The target is a winged helix family transcriptional regulator from Chloroflexota.

Target sequence: MMEDNFIPLTPSNFDYMVTLVRHCPNAVAYEVLVSESQGYEVTRHEGREMARWRIHELRKALEPDPKKPRFIITVRGSGYRLAL

Starting nanobody, numbered sequentially along the chain: QVQLQESGGGTVQPGGSLKLSCSAAPEIISSDNRVGWFRQAPGQEREFVAGIILSDGTTYYADSVKGRFTISRDNAMNAVYLQMNSVKAEDTAVYYCAALKINYGDTTNYIRLYWGQGTQVTVSS

This is the structural model for those sequences.
């Protein structure tokens, strides 16, 4: 694997990443991921849509292949978690 | 300059034991860092094996290795270990140490993702 040990993140991507790190190895529910990272409350439905978009962007920044994520794992029906 | 270095790979019989080591530069060992092991068998995707959260010592494992492998750290040596017990043929792979560090920068926040070069483990009769 080519080493790329420097991955700059947008403010939102970084806040999501910090939240995933804080809860690792546990899944973070969609609405919790949004509220802890962004500082405002959302419904579970709103959170699912917002988190889906942001996780897509975060995977593009972090994963060697965003379609086969190695680090940011979907926990179906629950949310997302960090593998490492 | 290598910042993560694996060692301890080799050939081991099924049911045997092997201990892998990952040495790291001091700046990789901080309260927000996590260190872990991934492995890649020929023709397979690299998969997570075990991780340790350095801030509180929490360990966690892939289901395929729970009860057989133990991840640990040496606080004084900036090193992380993977004790592999009761090894099976399916454990044959190149094992990679990885570390993830959260960094706050002056203009942009970022993460640092470090990989070692890998150490081969072969389980054969």
């Amino acid at each position: 694997m080519m080493e790329d040990n420097f991955i700059p993140l947008t403010p939102s991507n970084f806040d999501y990443m910090v939240t995933l790190v804080r809860h690792c190895p546990n899944a973070v529910a969609y609405e919790v991921l949004v509220s802890e990272s962004q500082g405002y409350e959302v419904t579970r439905h709103e959170g699912r849509e917002m988190a889906r978009w942001r996780i897509h962007e975060l995977r593009k920044a972090l994963e060697p292949d965003p379609k086969k994520p190695r680090f940011i794992i979907t926990v179906r029906g629950s949310g997302y978690r960090l593998a490492l | 300059q290598v910042q993560l270095q694996e060692s301890g790979g080799g050939t081991v019989q099924p049911g045997g034991s092997l201990k892998l080591s990952c040495s790291a530069a001091p700046e990789i060992i901080s309260s927000d860092n996590r260190v872990g092991w991934f492995r890649q068998a020929p023709g397979q995707e690299r998969e997570f094996v075990a991780g340790i959260i350095l801030s509180d010592g929490t360990t966690y494992y892939a289901d395929s290795v729970k009860g057989r492998f133990t991840i640990s750290r040496d606080n004084a040596m900036n090193a992380v270990y993977l004790q592999m017990n009761s090894v099976k043929a399916e454990d044959t792979a190149v094992y990679y140490c990885a570390a993830l560090k959260i960094n706050y920068g002056d203009t942009t926040n970022y993460i640092r993702l470090y990989w070692g070069q890998g150490t081969q483990v072969t389980v054969s009769s």

Nothing here is measured: all structures and effects on binding are computed predictions.

Binding after L54W+Y104D is predicted to be worse than that of the parent sequence. The binder's Tyr104, in CDR3, rests against target Phe14, which the smaller, charged aspartate only grazes. Packing on target Pro8 and Arg70 also diminishes. Position 54, in CDR2, makes no lasting contact either way, so the lost packing is a plausible cause, though the substitutions are not separated here.

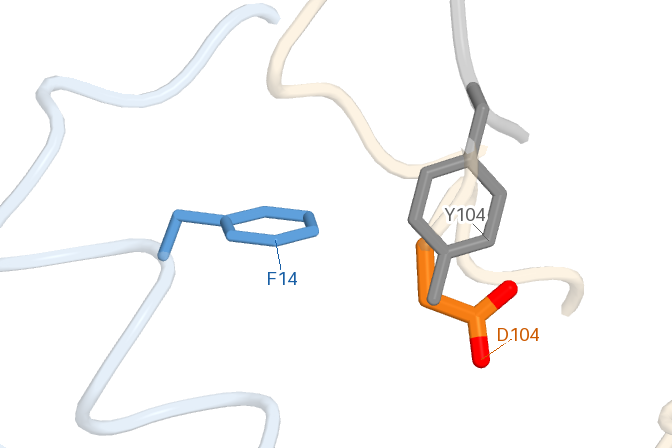
Y104D beside target Phe14, with the old side chain gray, the new one orange and the target blue. Throughout, dashed lines are the polar contacts of just the one model drawn; the text goes by what most predictions agree on, which may be fewer bonds.

Grafting A98I+I111M onto the parent sequence greatly loosens its predicted grip. In the parent, CDR3 residue Ile111 shares a backbone hydrogen bond with target Ile7 and packs against Ile7, Met17 and Leu62, while binder Ala98 skims target Leu84. The mutant cannot be placed reliably, so either substitution could be responsible.

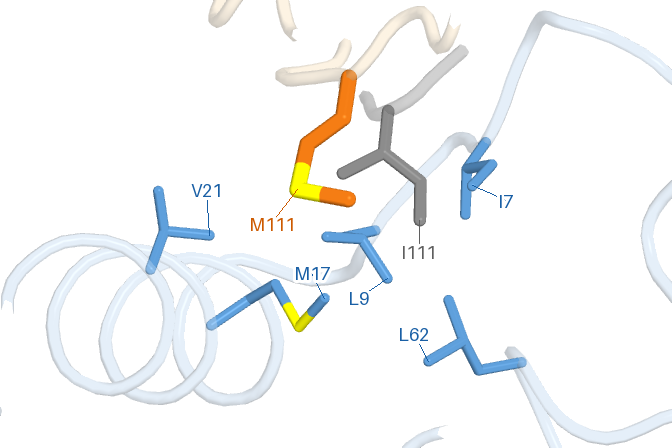
I111M among target Ile7, Leu9, Met17, Val21 and Leu62.

For the K101R+D106S+T108E mutant, the predicted strength of binding persists. Binder positions 101 and 106, in CDR3, have no stable partner before or after, and Glu108 only brushes target Pro8, where Thr108 had packed. These changes appear tolerated together but offer no gain, and the parent sequence is kept.

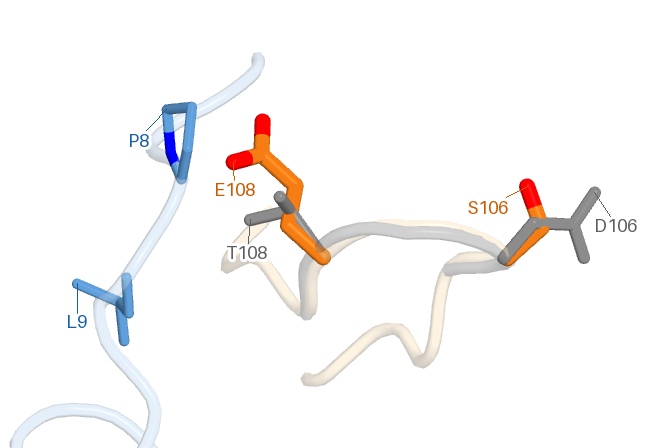
T108E and D106S with target Pro8 and Leu9.

After Y104K+Y110E, modelled binding is far worse than that of the parent sequence. The binder's Lys104 still lies against target Phe14 and adds a salt bridge to Asp15. However, binder Glu110 keeps target Phe6 but loses Pro8, and the binder's Thr108, Ile111 and Trp115 each shed packing. A new ion pair apparently cannot repay this loss of surface contact.

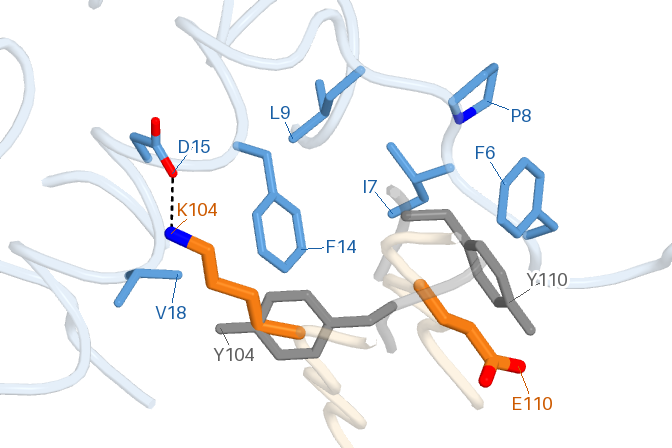
Y110E and Y104K near target Phe6, Pro8, Phe14 and Asp15.

Introducing G36A+Y60W+Y110W sharply weakens the computed hold on the target. All three enlarge binder residues at the interface: Gly36 lies just beside target Leu84, Tyr60 packs around target Cys24 and Pro25 and hydrogen-bonds to the Ala83 backbone, and Tyr110 covers target Phe6 and Pro8. Crowding is possible, but there is no dependable model of the complex to show it.

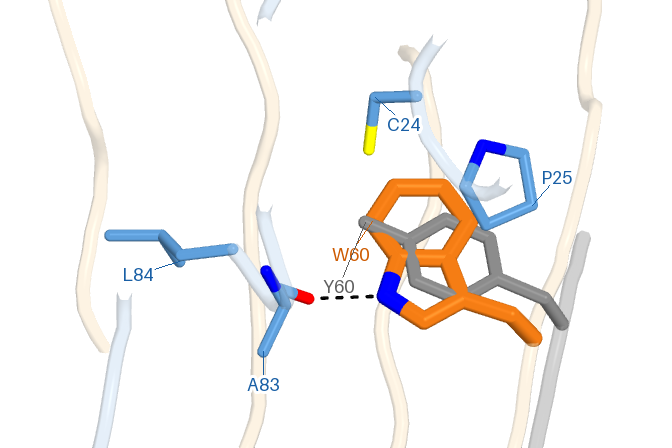
Y60W with target Cys24, Pro25, Ala83 and Leu84.

For the A98S mutant, the expected strength of binding shrinks. Serine gives up alanine's faint contact with target Leu84. Elsewhere, binder Tyr114 reaches target Asp4, but packing on target Arg70 and Leu62 is lost. A hydroxyl at the base of CDR3 may disturb how the loop sits.

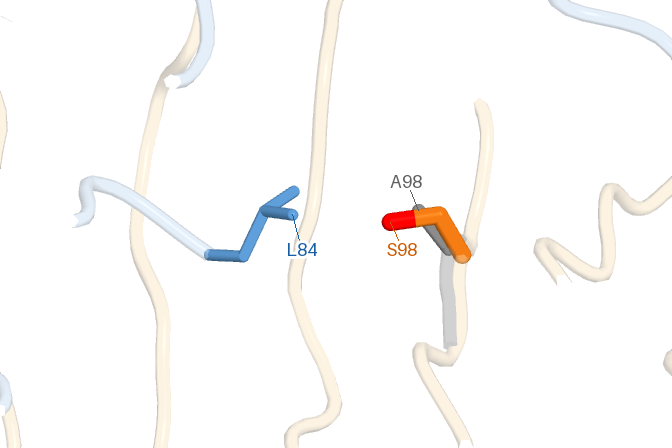
A98S next to target Leu84.

Binding after A99I+Y104V+L113S is predicted to fall far below that of the parent sequence. The original CDR3 residues meet the target at Leu84 (only marginally), Phe14 and Phe71, respectively. Shrinking two side chains that rest on aromatic rings could cost hydrophobic contact, but the mutant's placement is too uncertain to assign a cause.

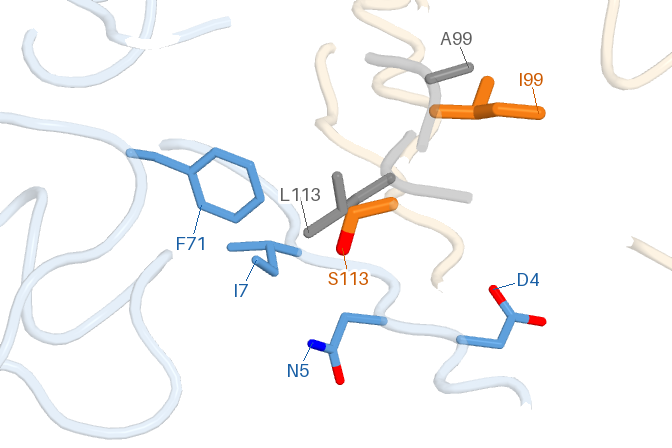
L113S and A99I with target Asp4, Asn5, Ile7 and Phe71.

Adding A98I+I102Y to the parent sequence severely loosens its modelled grip, and no trustworthy binding mode emerges. The binder's Ile102 normally fits against Phe14 and Val21 on a target helix, where tyrosine may be too bulky. Both mutants carrying A98I fare badly, which casts suspicion on that substitution without isolating it.

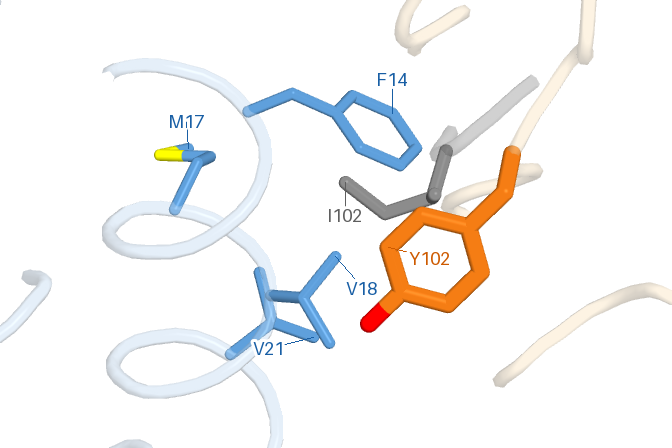
I102Y facing target Phe14, Met17, Val18 and Val21.

For the I53L+L100W+N109M mutant, predicted binding strength drops steeply. In the parent sequence, Ile53 grazes target Cys24, Leu100 sits on target Met17, and Asn109 touches target Phe14 while pairing its backbone with that of Leu9. Tryptophan might overfill the space at position 100, but without a reliable structure the contacts cannot settle this.

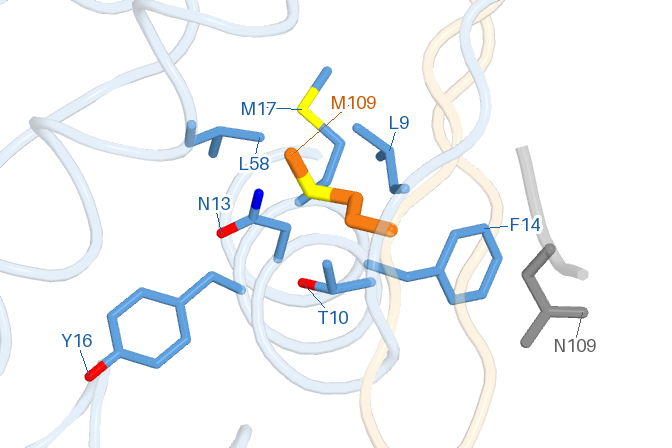
N109M overlaid on the parent's pose, near target Leu9, Thr10, Phe14 and Met17.

With Y110V+R112K, computed binding is worse than that of the parent sequence. The binder's Lys112 preserves arginine's contact with target Phe6. Its Val110, however, reaches only target Pro8, whereas tyrosine spans Phe6 as well, and binder Thr108 and Trp115 also lose packing. A broad ring probably suits this target loop better than a short, branched side chain.

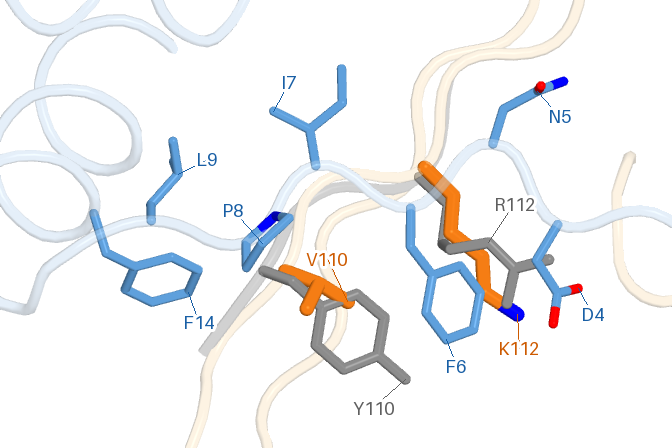
Y110V and R112K along target Asn5, Phe6, Ile7 and Pro8.

Grafting R34W+I102L onto the parent sequence improves its predicted grip. In CDR1, Trp34 retains arginine's contacts with target Val21, Cys24 and Leu84 and adds a hydrogen bond to the Cys24 backbone. An indole plausibly suits this nonpolar patch while still offering a donor. In CDR3, Leu102 adds target Val18 to Phe14 and Val21.

The binder also shifts. Its Phe48 meets target Pro25, its Ile53 packs on target Arg22, and its Asp56 forms a salt bridge with that arginine, while some framework contacts with target Lys68, Arg70 and Phe71 disappear. Neither substitution can be credited alone, and both enter the parent sequence.

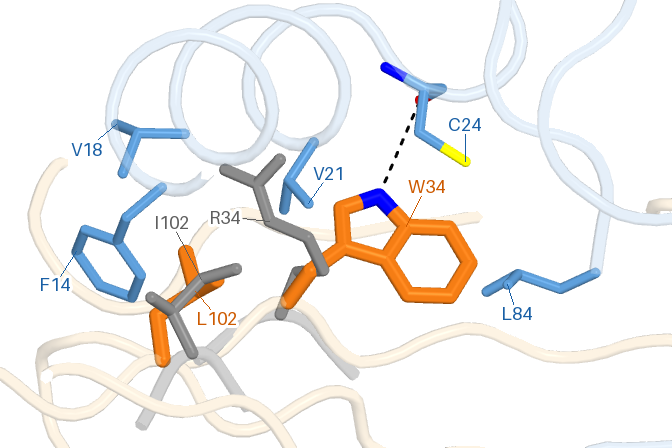
R34W and I102L with target Phe14, Val18, Val21, Cys24 and Leu84.

For the Y110I mutant, modelled binding strength declines. In the new parent sequence Tyr110 packs on target Phe6, and isoleucine does likewise, while the binder even gains contacts with target Cys24 and Leu84. The contacts do not explain the decline, although a preference for tyrosine here would fit the earlier mutants.

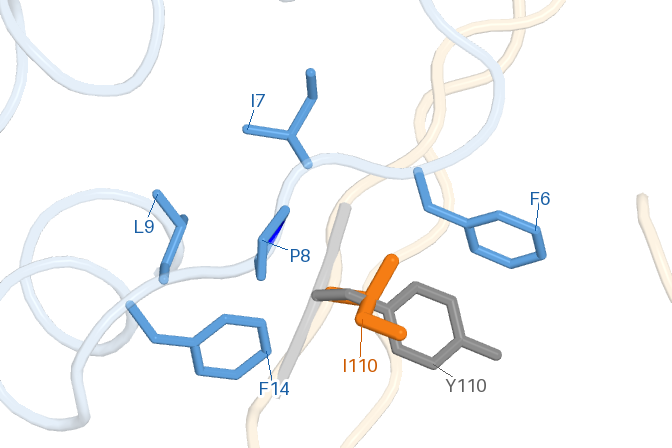
Y110I near target Phe6, Ile7 and Pro8.

Binding after L54W alone is predicted to be better than that of the parent sequence. Neither leucine nor tryptophan at this CDR2 position touches the target consistently, so no direct contact accounts for the gain. The substitution is carried forward. Its earlier pairing with Y104D shows that an unfavorable mutant can contain a change worth retesting.

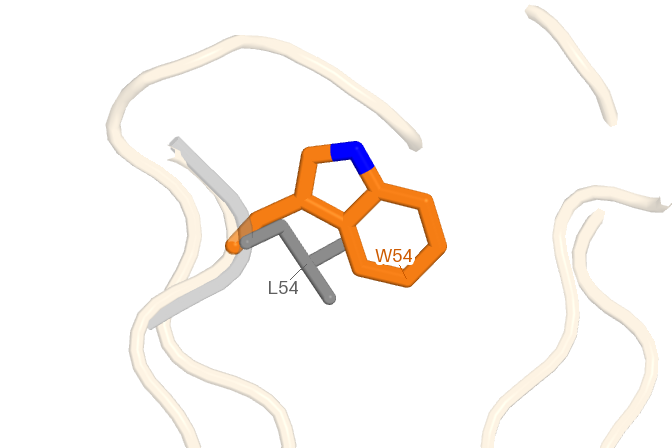
L54W, with no target residue near enough to be drawn.

Placing T108D+I111S on the parent sequence greatly weakens its expected hold. Binder position 108 loses target Pro8. Binder Ser111 still touches target Leu9 but loses Phe14 and the backbone hydrogen bond to Ile7, and the nanobody docks differently. More polar side chains probably fail to hold this CDR3 segment against its hydrophobic partners.

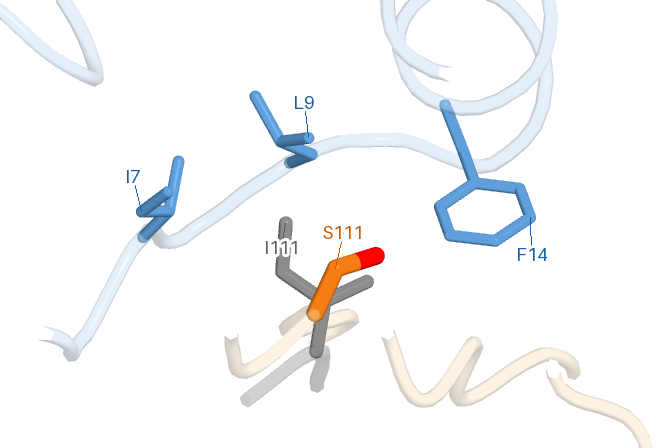
I111S with target Ile7, Leu9 and Phe14, the parent overlaid on the mutant's pose.

For the W34L mutant, the predicted strength of binding shrinks. Leucine contacts target Cys24, Leu82 and Leu84, but it misses Val21 and its side chain cannot donate a hydrogen bond. The binder slides toward target Arg70 and Phe71, giving up contacts with Pro25 and Arg22, including the salt bridge. Hydrophobicity alone thus seems insufficient at position 34.

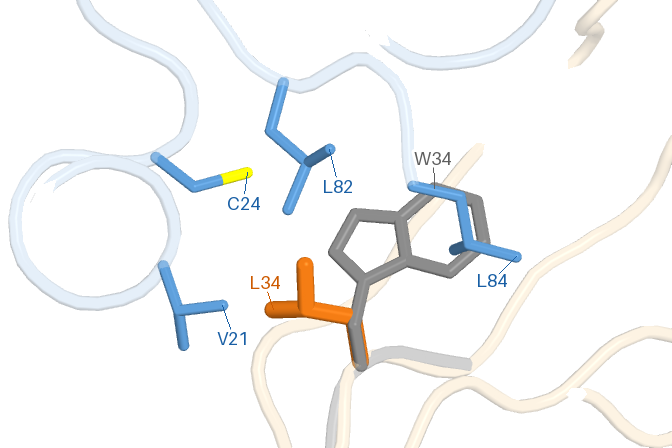
W34L among target Val21, Cys24, Leu82 and Leu84.

After K101R+Y104D, computed binding is on par with that of the parent sequence. The binder's Arg101 gains packing on target Phe6, and Asp104 now maintains contact with target Phe14, although binder Ile111 loses that ring. Gains and losses may cancel, and the mutant is not adopted.

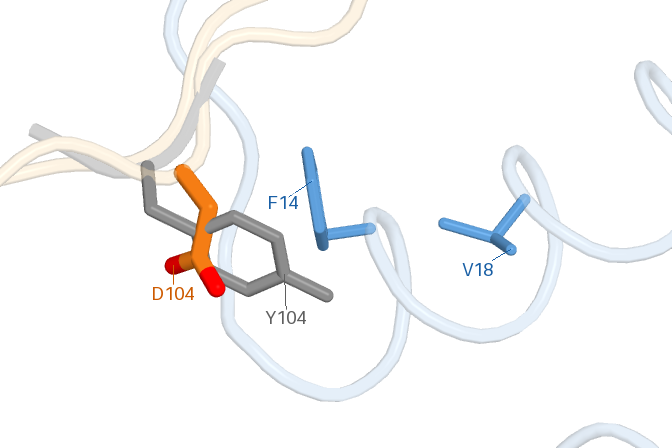
Y104D beside target Phe14 and Val18.

Grafting D56S+Y104R+Y110F onto the parent sequence drastically loosens its modelled grip. Binder Phe110 stays on target Phe6, but Ser56 cannot form the salt bridge to target Arg22, and Arg104 leaves target Phe14. As the binder shifts, its Trp34 parts from target Cys24 and its Phe48 from target Pro25. The missing ion pair is a likely contributor, though it is not tested alone.

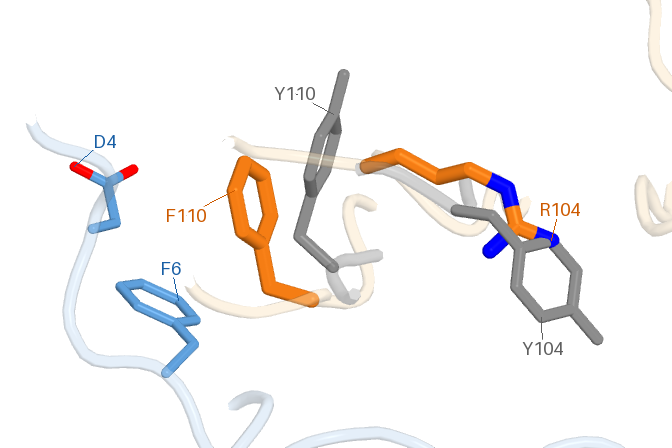
Y110F and Y104R with target Asp4 and Phe6.

For the T108E mutant, predicted binding strength falls sharply. The binder's Thr108 packs on target Pro8, whereas glutamate merely skims target Phe6, and the nanobody adopts a different pose. The same substitution is tolerated in the starting sequence alongside K101R+D106S, so the cost of a long, charged side chain here appears to depend on the surrounding sequence.

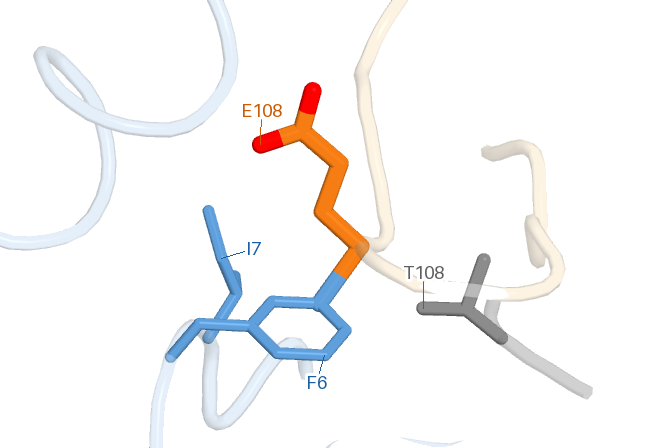
T108E with target Phe6 and Ile7, the parent overlaid on the mutant's pose.

Binding after S31G+L100V+Y104D is predicted to be better than that of the parent sequence. Position 31, in CDR1, has no lasting contact either way. The binder's smaller Val100 keeps leucine's contacts with target Val21 and Leu84, Asp104 stays on target Phe14, and Ile111 trades target Phe14 for Met17. CDR3 may settle more comfortably, but no single substitution can claim the gain. All three are kept.

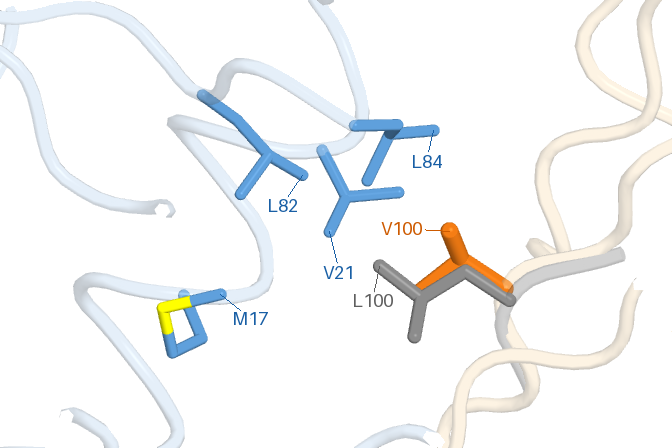
L100V among target Met17, Val21, Leu82 and Leu84.

The best design overall is S31G+R34W+L54W+L100V+I102L+Y104D. It has a confidently modelled interface and is predicted to bind far better than the starting nanobody.

Final sequence: QVQLQESGGGTVQPGGSLKLSCSAAPEIISGDNWVGWFRQAPGQEREFVAGIIWSDGTTYYADSVKGRFTISRDNAMNAVYLQMNSVKAEDTAVYYCAAVKLNDGDTTNYIRLYWGQGTQVTVSS

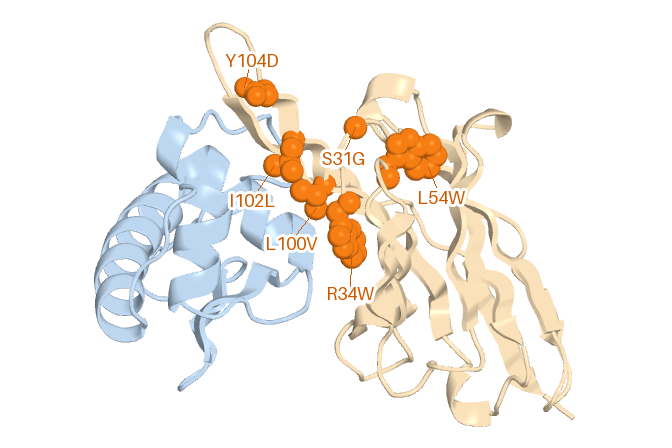
The final complex, with the target pale blue, the binder pale orange and the side chains that differ from the start as orange spheres.

Against this target, the predictions favor hydrophobic packing secured by hydrogen bonds to the backbone. Binder position 34 does best with tryptophan, which covers target Val21, Cys24 and Leu84 and bonds to Cys24. Modest aliphatic residues at binder positions 100 and 102 suit the surface formed by target Phe14, Val18, Val21 and Leu84. In CDR2, Ile53, an acidic Asp56 and Tyr60 gather around target Arg22, while Trp54 helps for reasons the contacts do not reveal.

The predictions also favor a CDR3 that runs along the target's N-terminal loop, with binder Asn109, Ile111 and Leu113 pairing backbones with target Leu9, Ile7 and Met2. This binder segment does best with a compact threonine at 108, tyrosine at 110 and a hydrophobic isoleucine at 111, whereas position 104 accepts aspartate in the later designs. The changes to avoid are acidic residues at 108 in the final binding mode, replacements for Tyr110 or Ala98 and, judging from combined substitutions only, loss of Ile111 or the Asp56 salt bridge.